Designing a small binder against a DUF2815 domain-containing protein

One tyrosine stands out on our target, a DUF2815 domain-containing protein. It sits on a strand near valines and a methionine, at a site otherwise crowded with charged side chains.

The target sequence is: MSERKKVRLITPVGTVKWFSLSKVDKFGNYTCQLVLSDSPETHDLISKIDEIGEGKKPYEKQADGSVILKLKQKREGEKRDGTKYLINPPALYDSLGKRIQGEVLEKLSIGNGSTMRAKIEVSNYEVMGVKGVSVKPKSVQFKTIVEFGDTDDGFDALEFSDNDHEGEDNDDLDF

Our starting binder, with 66 residues and three helices, is: QPFSFSAREYAAMLRYLMSLLRSGAIKDPAGQEAAEKIISFLVDELAYMPDGEYLFDELLEEEEQQ

Predicted complex (target, then binder):
């Protein structure tokens, strides 16, 4: 019988990608990628994750030394008797430690380039010889929020200059 | 949300596909790759469930009894 290991850790502040911790993705999971810079704090975190278990890693090392930490939590749980239940999404906090929830959360579109740290639960698993380590987000605290549409995922409209469009200095590109 | 299979159904599908792959019953490389992707998905479903470590211990006990 393999030993079950579980710890709770706090990540360094990292850069958010593909944030879906407030609503599930198409597979029913709360997900997010957290890009951590090549730093002593990141190395310490990765060392602690590696100590928990072997096999599939919940992170991917990048060529530039940064690390993509993959946060994932299935929304649907199941009790031993087969009864299914849903969990709440991870709690979201602003930079002052205030809970982001309700109508404020519903109107908020968290985009790529936001920065946050996360409280995570790190566990080992082994099923039929398939070993790995999971990283499940419990809560997150944003340092900065880039709202959806402020990323480079699309293009601003190109426009020709005219008097009706004065005041768009930073994003005014003639078409 | 569409309902998923039960944890036991995921475990049964995982056991079945693993046995097919390990026994060599899947002959073609494309079929082997597809099976490996499905296995990876099933493992993630079990590993990332709330209280999933509890379910893993139960599944390990059932495997040992087989």
């Amino acid at each position: 019988m393999s030993e079950r290991k579980k710890v709770r850790l706090i990540t360094p502040v990292g850069t958010v990608k593909w944030f879906s911790l407030s609503k599930v993705d198409k597979f029913g999971n709360y997900t997010c990628q957290l890009v951590l810079s090549d730093s002593p704090e990141t190395h310490d975190l990765i060392s602690k994750i590696d100590e928990i278990g072997e096999g599939k890693k919940p992170y991917e090392k990048q060529a530039d030394g940064s690390v993509i930490l993959k946060l994932k939590q299935k929304r649907e749980g199941e009790k031993r008797d087969g009864t299914k239940y849903l969990i709440n999404p991870p709690a979201l906090y602003d930079s002052l430690g205030k809970r982001i929830q309700g109508e404020v959360l519903e109107k908020l579109s968290i985009g790529n380039g936001s920065t946050m740290r996360a409280k995570i639960e790190v566990s080992n698993y082994e099923v039929m010889g398939v070993k790995g380590v999971s990283v499940k987000p419990k809560s997150v605290q944003f340092k900065t929020i880039v709202e959806f549409g402020d990323t480079d995922d699309g293009f601003d409209a190109l426009e020709f200059s005219d008097n009706d469009h004065e005041g768009e200095d930073n994003d005014d590109l003639d078409f | 949300q569409p309902f998923s299979f039960s944890a036991r159904e995921y475990a049964a599908m995982l056991r079945y596909l693993m046995s097919l792959l390990r026994s060599g019953a899947i002959k073609d490389p494309a079929g082997q790759e597809a099976a490996e992707k499905i296995i990876s998905f099933l493992v993630d479903e079990l590993a990332y469930m709330p209280d999933g470590e509890y379910l893993f211990d139960e599944l390990l006990e059932e495997e040992e009894q087989q």

Every structure here is computed, and every gain, loss or tie is an estimate, with nothing measured. Each variant makes a pair of substitutions in the incumbent, the best binder so far, and is compared with it.

We begin with phenylalanine 41 to leucine and proline 50 to tyrosine, and predicted binding is weaker. Binder position 41 has no lasting contact either way. Binder Pro50, in the loop after the second helix, nestles against target Lys74, Glu76, Gly77, Tyr85 and Ile87. The tyrosine lies against target Glu78 and Arg80 instead, and the pose shifts, perhaps because the ring is too large for the proline's niche.

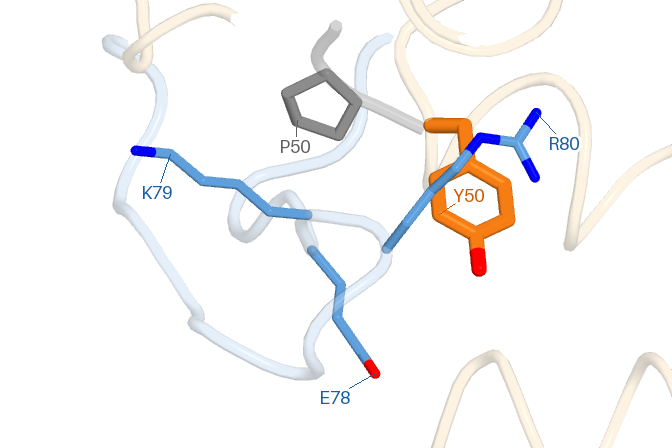
Proline 50 to tyrosine near target Glu78 and Arg80, with the old binder laid onto the new pose, the old side chain gray, the new one orange and target residues blue. Only one of the repeated predictions is pictured each time, with dashes for its possible hydrogen bonds; the text counts only contacts that most of the models share.

Tyrosine 48 to phenylalanine with glutamate 58 to tyrosine is predicted to be harmless, though no improvement. At the end of the binder's second helix, either ring at 48 rests on target Lys72, Ser134 and Lys136. In the third helix, position 58 loses its salt bridge to target Arg80 but still touches it. We keep the starting design.

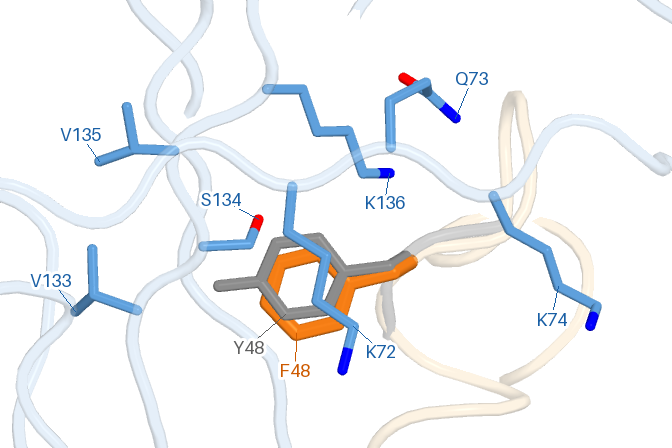
Tyrosine 48 to phenylalanine beside target Lys72, Ser134 and Lys136.

Arginine 8 to lysine with aspartate 44 to glutamate gives a predicted gain. Position 8, in the binder's first helix, only grazes the target either way. In the second helix, Glu44 keeps the salt bridges to target Lys56 and Lys72 and now also lies against Lys56. Its extra methylene may improve the reach, though we cannot separate the substitutions. Both carry forward.

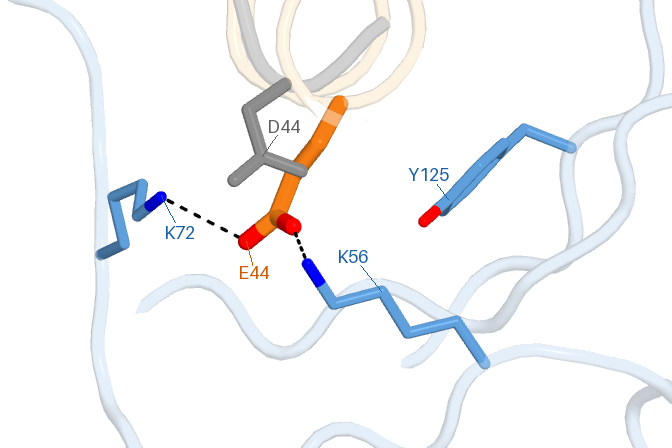
Aspartate 44 to glutamate with target Lys56, Lys72 and Tyr125.

Next come methionine 18 to asparagine and serine 40 to glycine, and this variant scores above the incumbent. Binder residue 18 touches target Met128 before and after, while residue 40 stays at the fringe, so their own contacts explain little. Elsewhere, binder Ser6 gains a hydrogen bond to target Glu78 and binder Lys8 settles against target Arg80, although binder Glu44 loses its bridge to target Lys72. This becomes the incumbent, now with four substitutions.

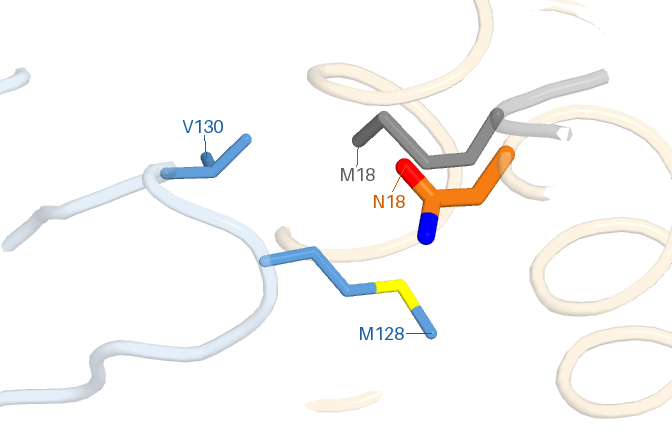
Methionine 18 to asparagine near target Met128 and Val130.

Lysine 8 to asparagine with tyrosine 10 to arginine is predicted to bind worse. Binder Lys8 lies along target Glu78 and Arg80 and hydrogen-bonds to both, whereas the shorter asparagine hardly reaches them. The binder's new Arg10 also brings positive charge close to target Lys74. Either could account for the loss.

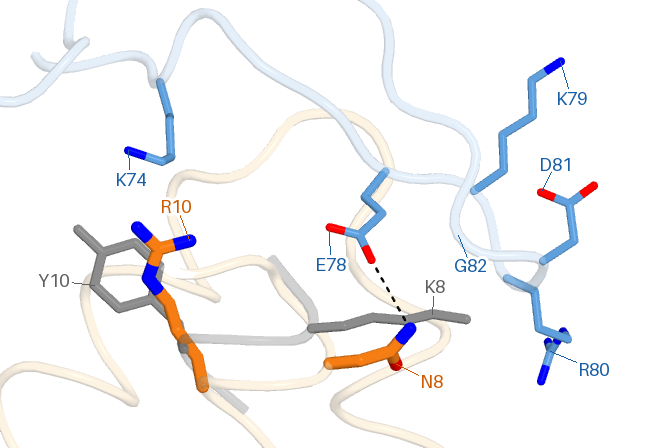
Lysine 8 to asparagine and tyrosine 10 to arginine near target Lys74, Glu78 and Arg80.

With arginine 22 to tyrosine and tyrosine 48 to tryptophan, we see a large predicted loss. Binder position 22 has no lasting contact in either form. The tryptophan keeps the hydrogen bonds that binder Tyr48 makes, including one to the backbone of target Val135, but no longer rests on target Lys136. The larger ring may fit poorly, though the contacts hardly explain so steep a drop.

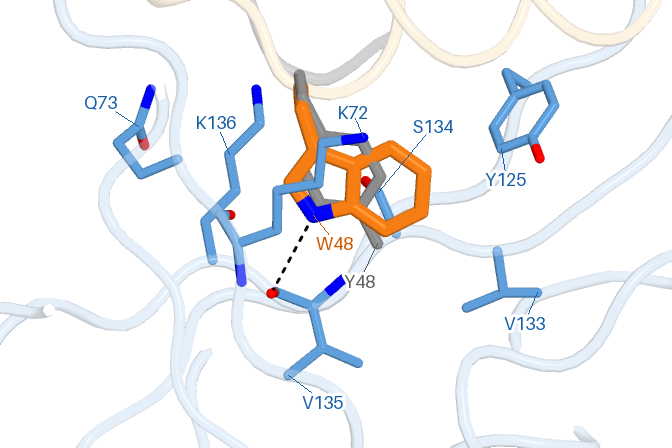
Tyrosine 48 to tryptophan among target Lys72, Ser134, Val135 and Lys136.

Tyrosine 54 to aspartate and phenylalanine 56 to valine, both in the third helix, score below the incumbent. Binder Tyr54 covers target Glu78, Lys79 and Arg80 and hydrogen-bonds to the backbone there. Aspartate trades all that for a salt bridge to target Arg4. At 56, valine keeps target Val127 but loses Tyr125. The new charge pair apparently cannot replace two aromatic surfaces.

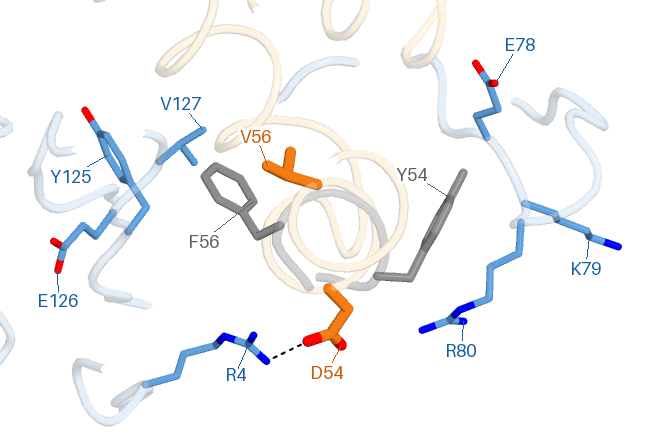
Tyrosine 54 to aspartate and phenylalanine 56 to valine with target Arg4, Glu78 to Arg80, Tyr125 and Val127.

For proline 50 to serine with tyrosine 54 to phenylalanine, predicted binding is much weaker. Serine gives up the proline's snug contacts. Phenylalanine, lacking the hydroxyl that can bond to backbone, leaves target Glu78 to Arg80 and only brushes Arg4. The pose shifts, plausibly because two holds on one stretch of target go together.

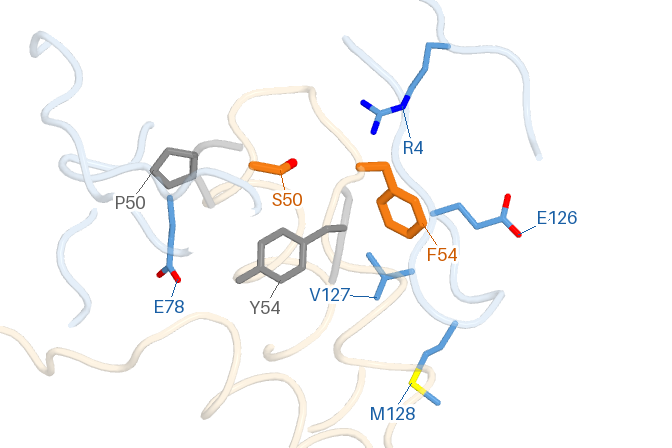
Proline 50 to serine and tyrosine 54 to phenylalanine near target Arg4 and Glu78, with the old binder laid onto the new pose.

Glutamate 44 back to aspartate, with alanine 47 to valine, is predicted to be very harmful. Aspartate forms salt bridges to target Lys56 and Lys72 but loses the glutamate's packing against Lys56 and Tyr125. At binder position 47, in the second helix, valine repeats the alanine's contact with target Tyr125 and backbone hydrogen bond to target Lys136. Its branched side chain may crowd this spot, and it suits a helix less well.

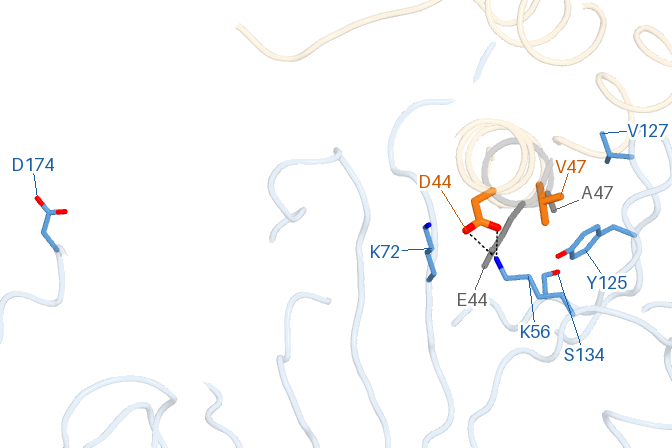
Glutamate 44 to aspartate and alanine 47 to valine near target Lys56, Lys72 and Tyr125.

Valine 43 to isoleucine with glutamate 53 to proline brings a predicted loss. Either residue at binder position 43 meets the hydrophobic patch of target Tyr125, Val127 and Val130. Proline at 53 removes a salt bridge to target Lys6 and may distort the third helix, making it the likelier cause.

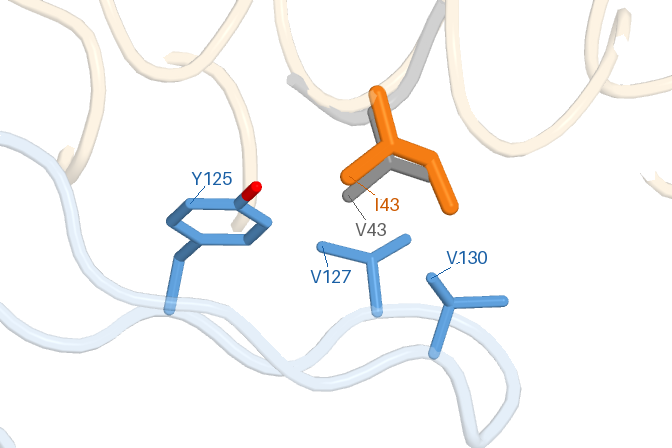
Valine 43 to isoleucine against target Tyr125, Val127 and Val130.

Phenylalanine 41 to tyrosine with alanine 47 to isoleucine scores far below the incumbent. Binder position 41 again stays out of the interface. Isoleucine keeps the alanine's partners, but the pose shifts and the binder's N-terminus loses contacts with target Lys26 and Gly28. That fits the idea of little spare room beside target Tyr125.

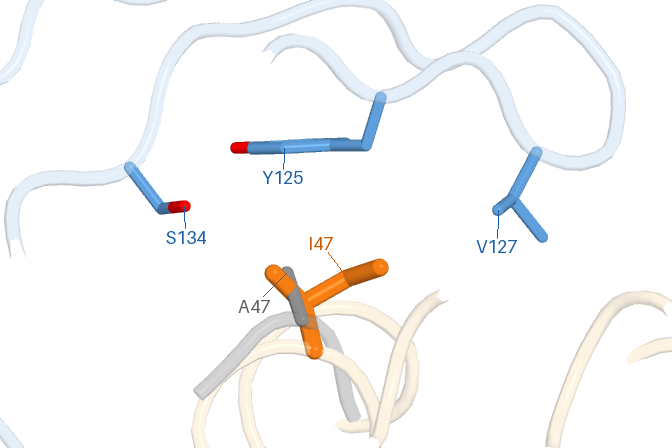
Alanine 47 to isoleucine beside target Tyr125, Val127 and Ser134.

Now take tyrosine 48 to phenylalanine with proline 50 to glycine, which is predicted to bind much worse. The ring at 48 keeps its packing but loses the hydrogen bond to target Val135. Glycine makes backbone hydrogen bonds to target Glu76 and Glu78, yet offers neither the proline's surface nor its rigidity, which probably matter more.

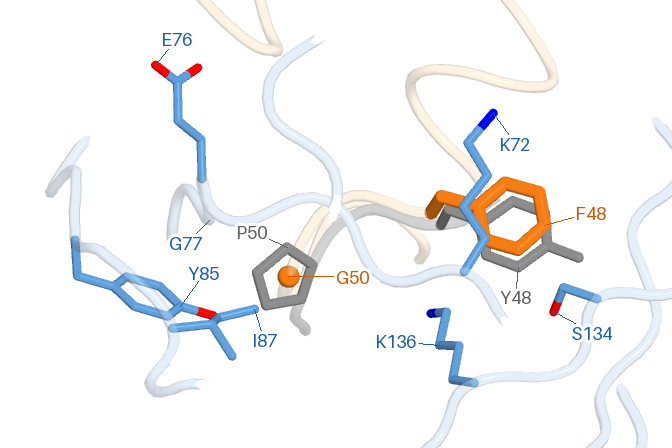
Tyrosine 48 to phenylalanine and proline 50 to glycine with target Lys72, Glu76, Tyr85, Ile87 and Lys136.

Phenylalanine 3 to lysine with glutamate 44 to isoleucine produces a large predicted loss. Binder Phe3, in the N-terminal tail, touches target Phe27 and bonds backbone to backbone with target Lys26, while lysine holds neither. Isoleucine at 44 preserves the packing on target Lys56 and Tyr125 but cannot form the salt bridge. Both losses may contribute.

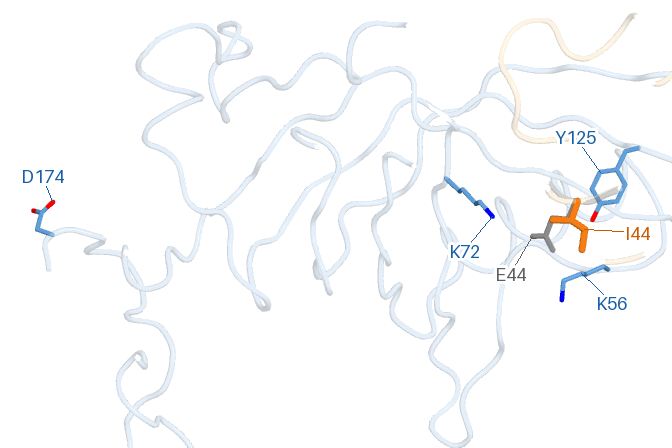
Glutamate 44 to isoleucine near target Lys56, Lys72 and Tyr125.

When arginine 22 to methionine accompanies tyrosine 48 to phenylalanine, predicted binding is weaker. Binder position 22 has no lasting contact, and the phenylalanine again forfeits the bond to target Val135. The starting design lacks that bond, which may be why the earlier variant with this ring is neutral. An indirect role for binder Arg22 remains possible.

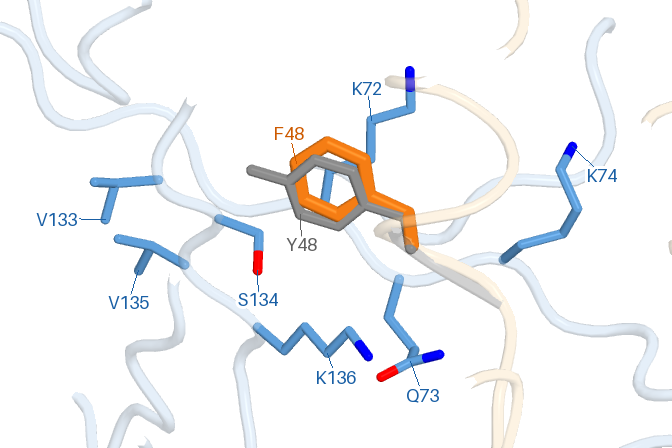
Tyrosine 48 to phenylalanine beside target Lys72, Val135 and Lys136.

Alanine 47 to valine with glutamate 53 to lysine is predicted to be very harmful. Valine gains no new partner. Lysine at 53 hydrogen-bonds to the backbone of target Asn124, but it loses the salt bridge to target Lys6 and sits close to positively charged target Arg4. Repulsion may be compounding a tight fit at 47.

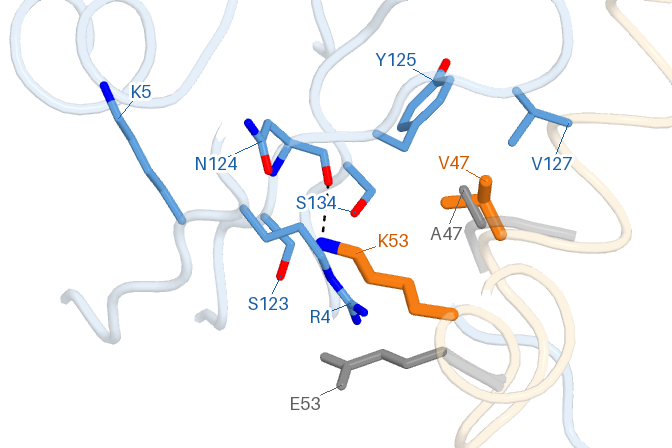
Alanine 47 to valine and glutamate 53 to lysine near target Arg4, Asn124 and Tyr125.

Glutamate 45 to valine with alanine 47 to valine scores below the incumbent. Binder Glu45, in the second helix, forms salt bridges to target Lys72 and Lys74, whereas valine merely leans on Lys74. Position 47 keeps its partners, so lost charge pairing and crowding are both candidates.

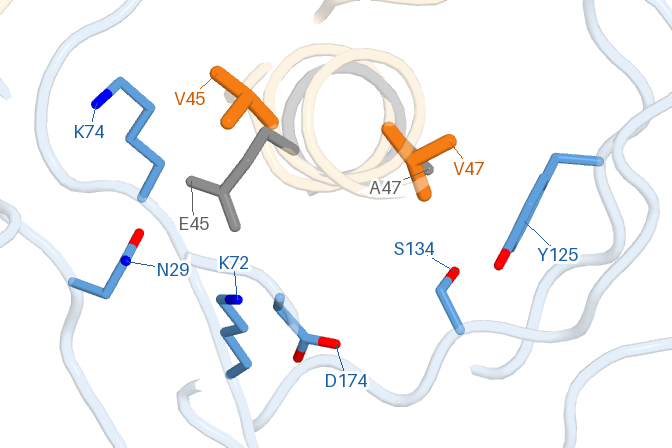
Glutamate 45 to valine and alanine 47 to valine near target Lys72, Lys74 and Tyr125.

The best design therefore carries arginine 8 to lysine, methionine 18 to asparagine, serine 40 to glycine and aspartate 44 to glutamate. It is predicted to bind far better than the start, and its interface is modelled with confidence.

Its sequence is: QPFSFSAKEYAAMLRYLNSLLRSGAIKDPAGQEAAEKIIGFLVEELAYMPDGEYLFDELLEEEEQQ

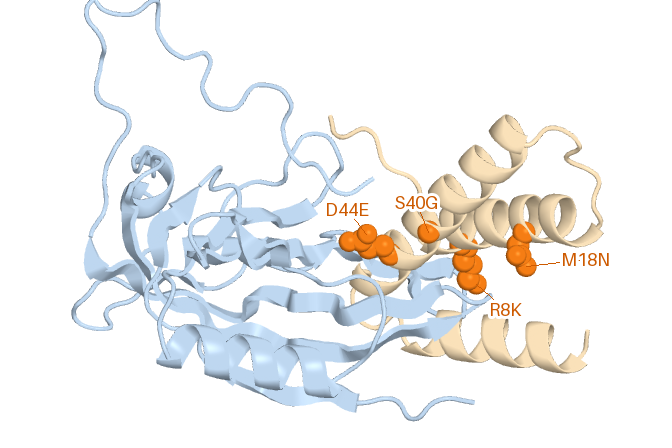
The whole final complex, with the target pale blue, the binder pale orange and the side chains that differ from the start as orange spheres.

So what does this target want? Substitutions come in pairs, so each preference is an inference. The predictions favor a compact binder core: a small Ala47 against target Tyr125, Tyr48 with its hydroxyl among the target's strands, and a rigid Pro50 in the adjoining loop. They favor glutamates at binder positions 44, 45 and 53, facing target Lys56, Lys72, Lys74 and Lys6. Binder Val43 and Phe56 cover the hydrophobic patch, binder Lys8 and Tyr54 hold target Glu78 to Arg80, and binder Phe3 meets target Phe27. They disfavor branched side chains at 47, tryptophan at 48, replacing the proline, stripping away those acids or aromatic rings, and positive charge beside target Arg4 or Lys74.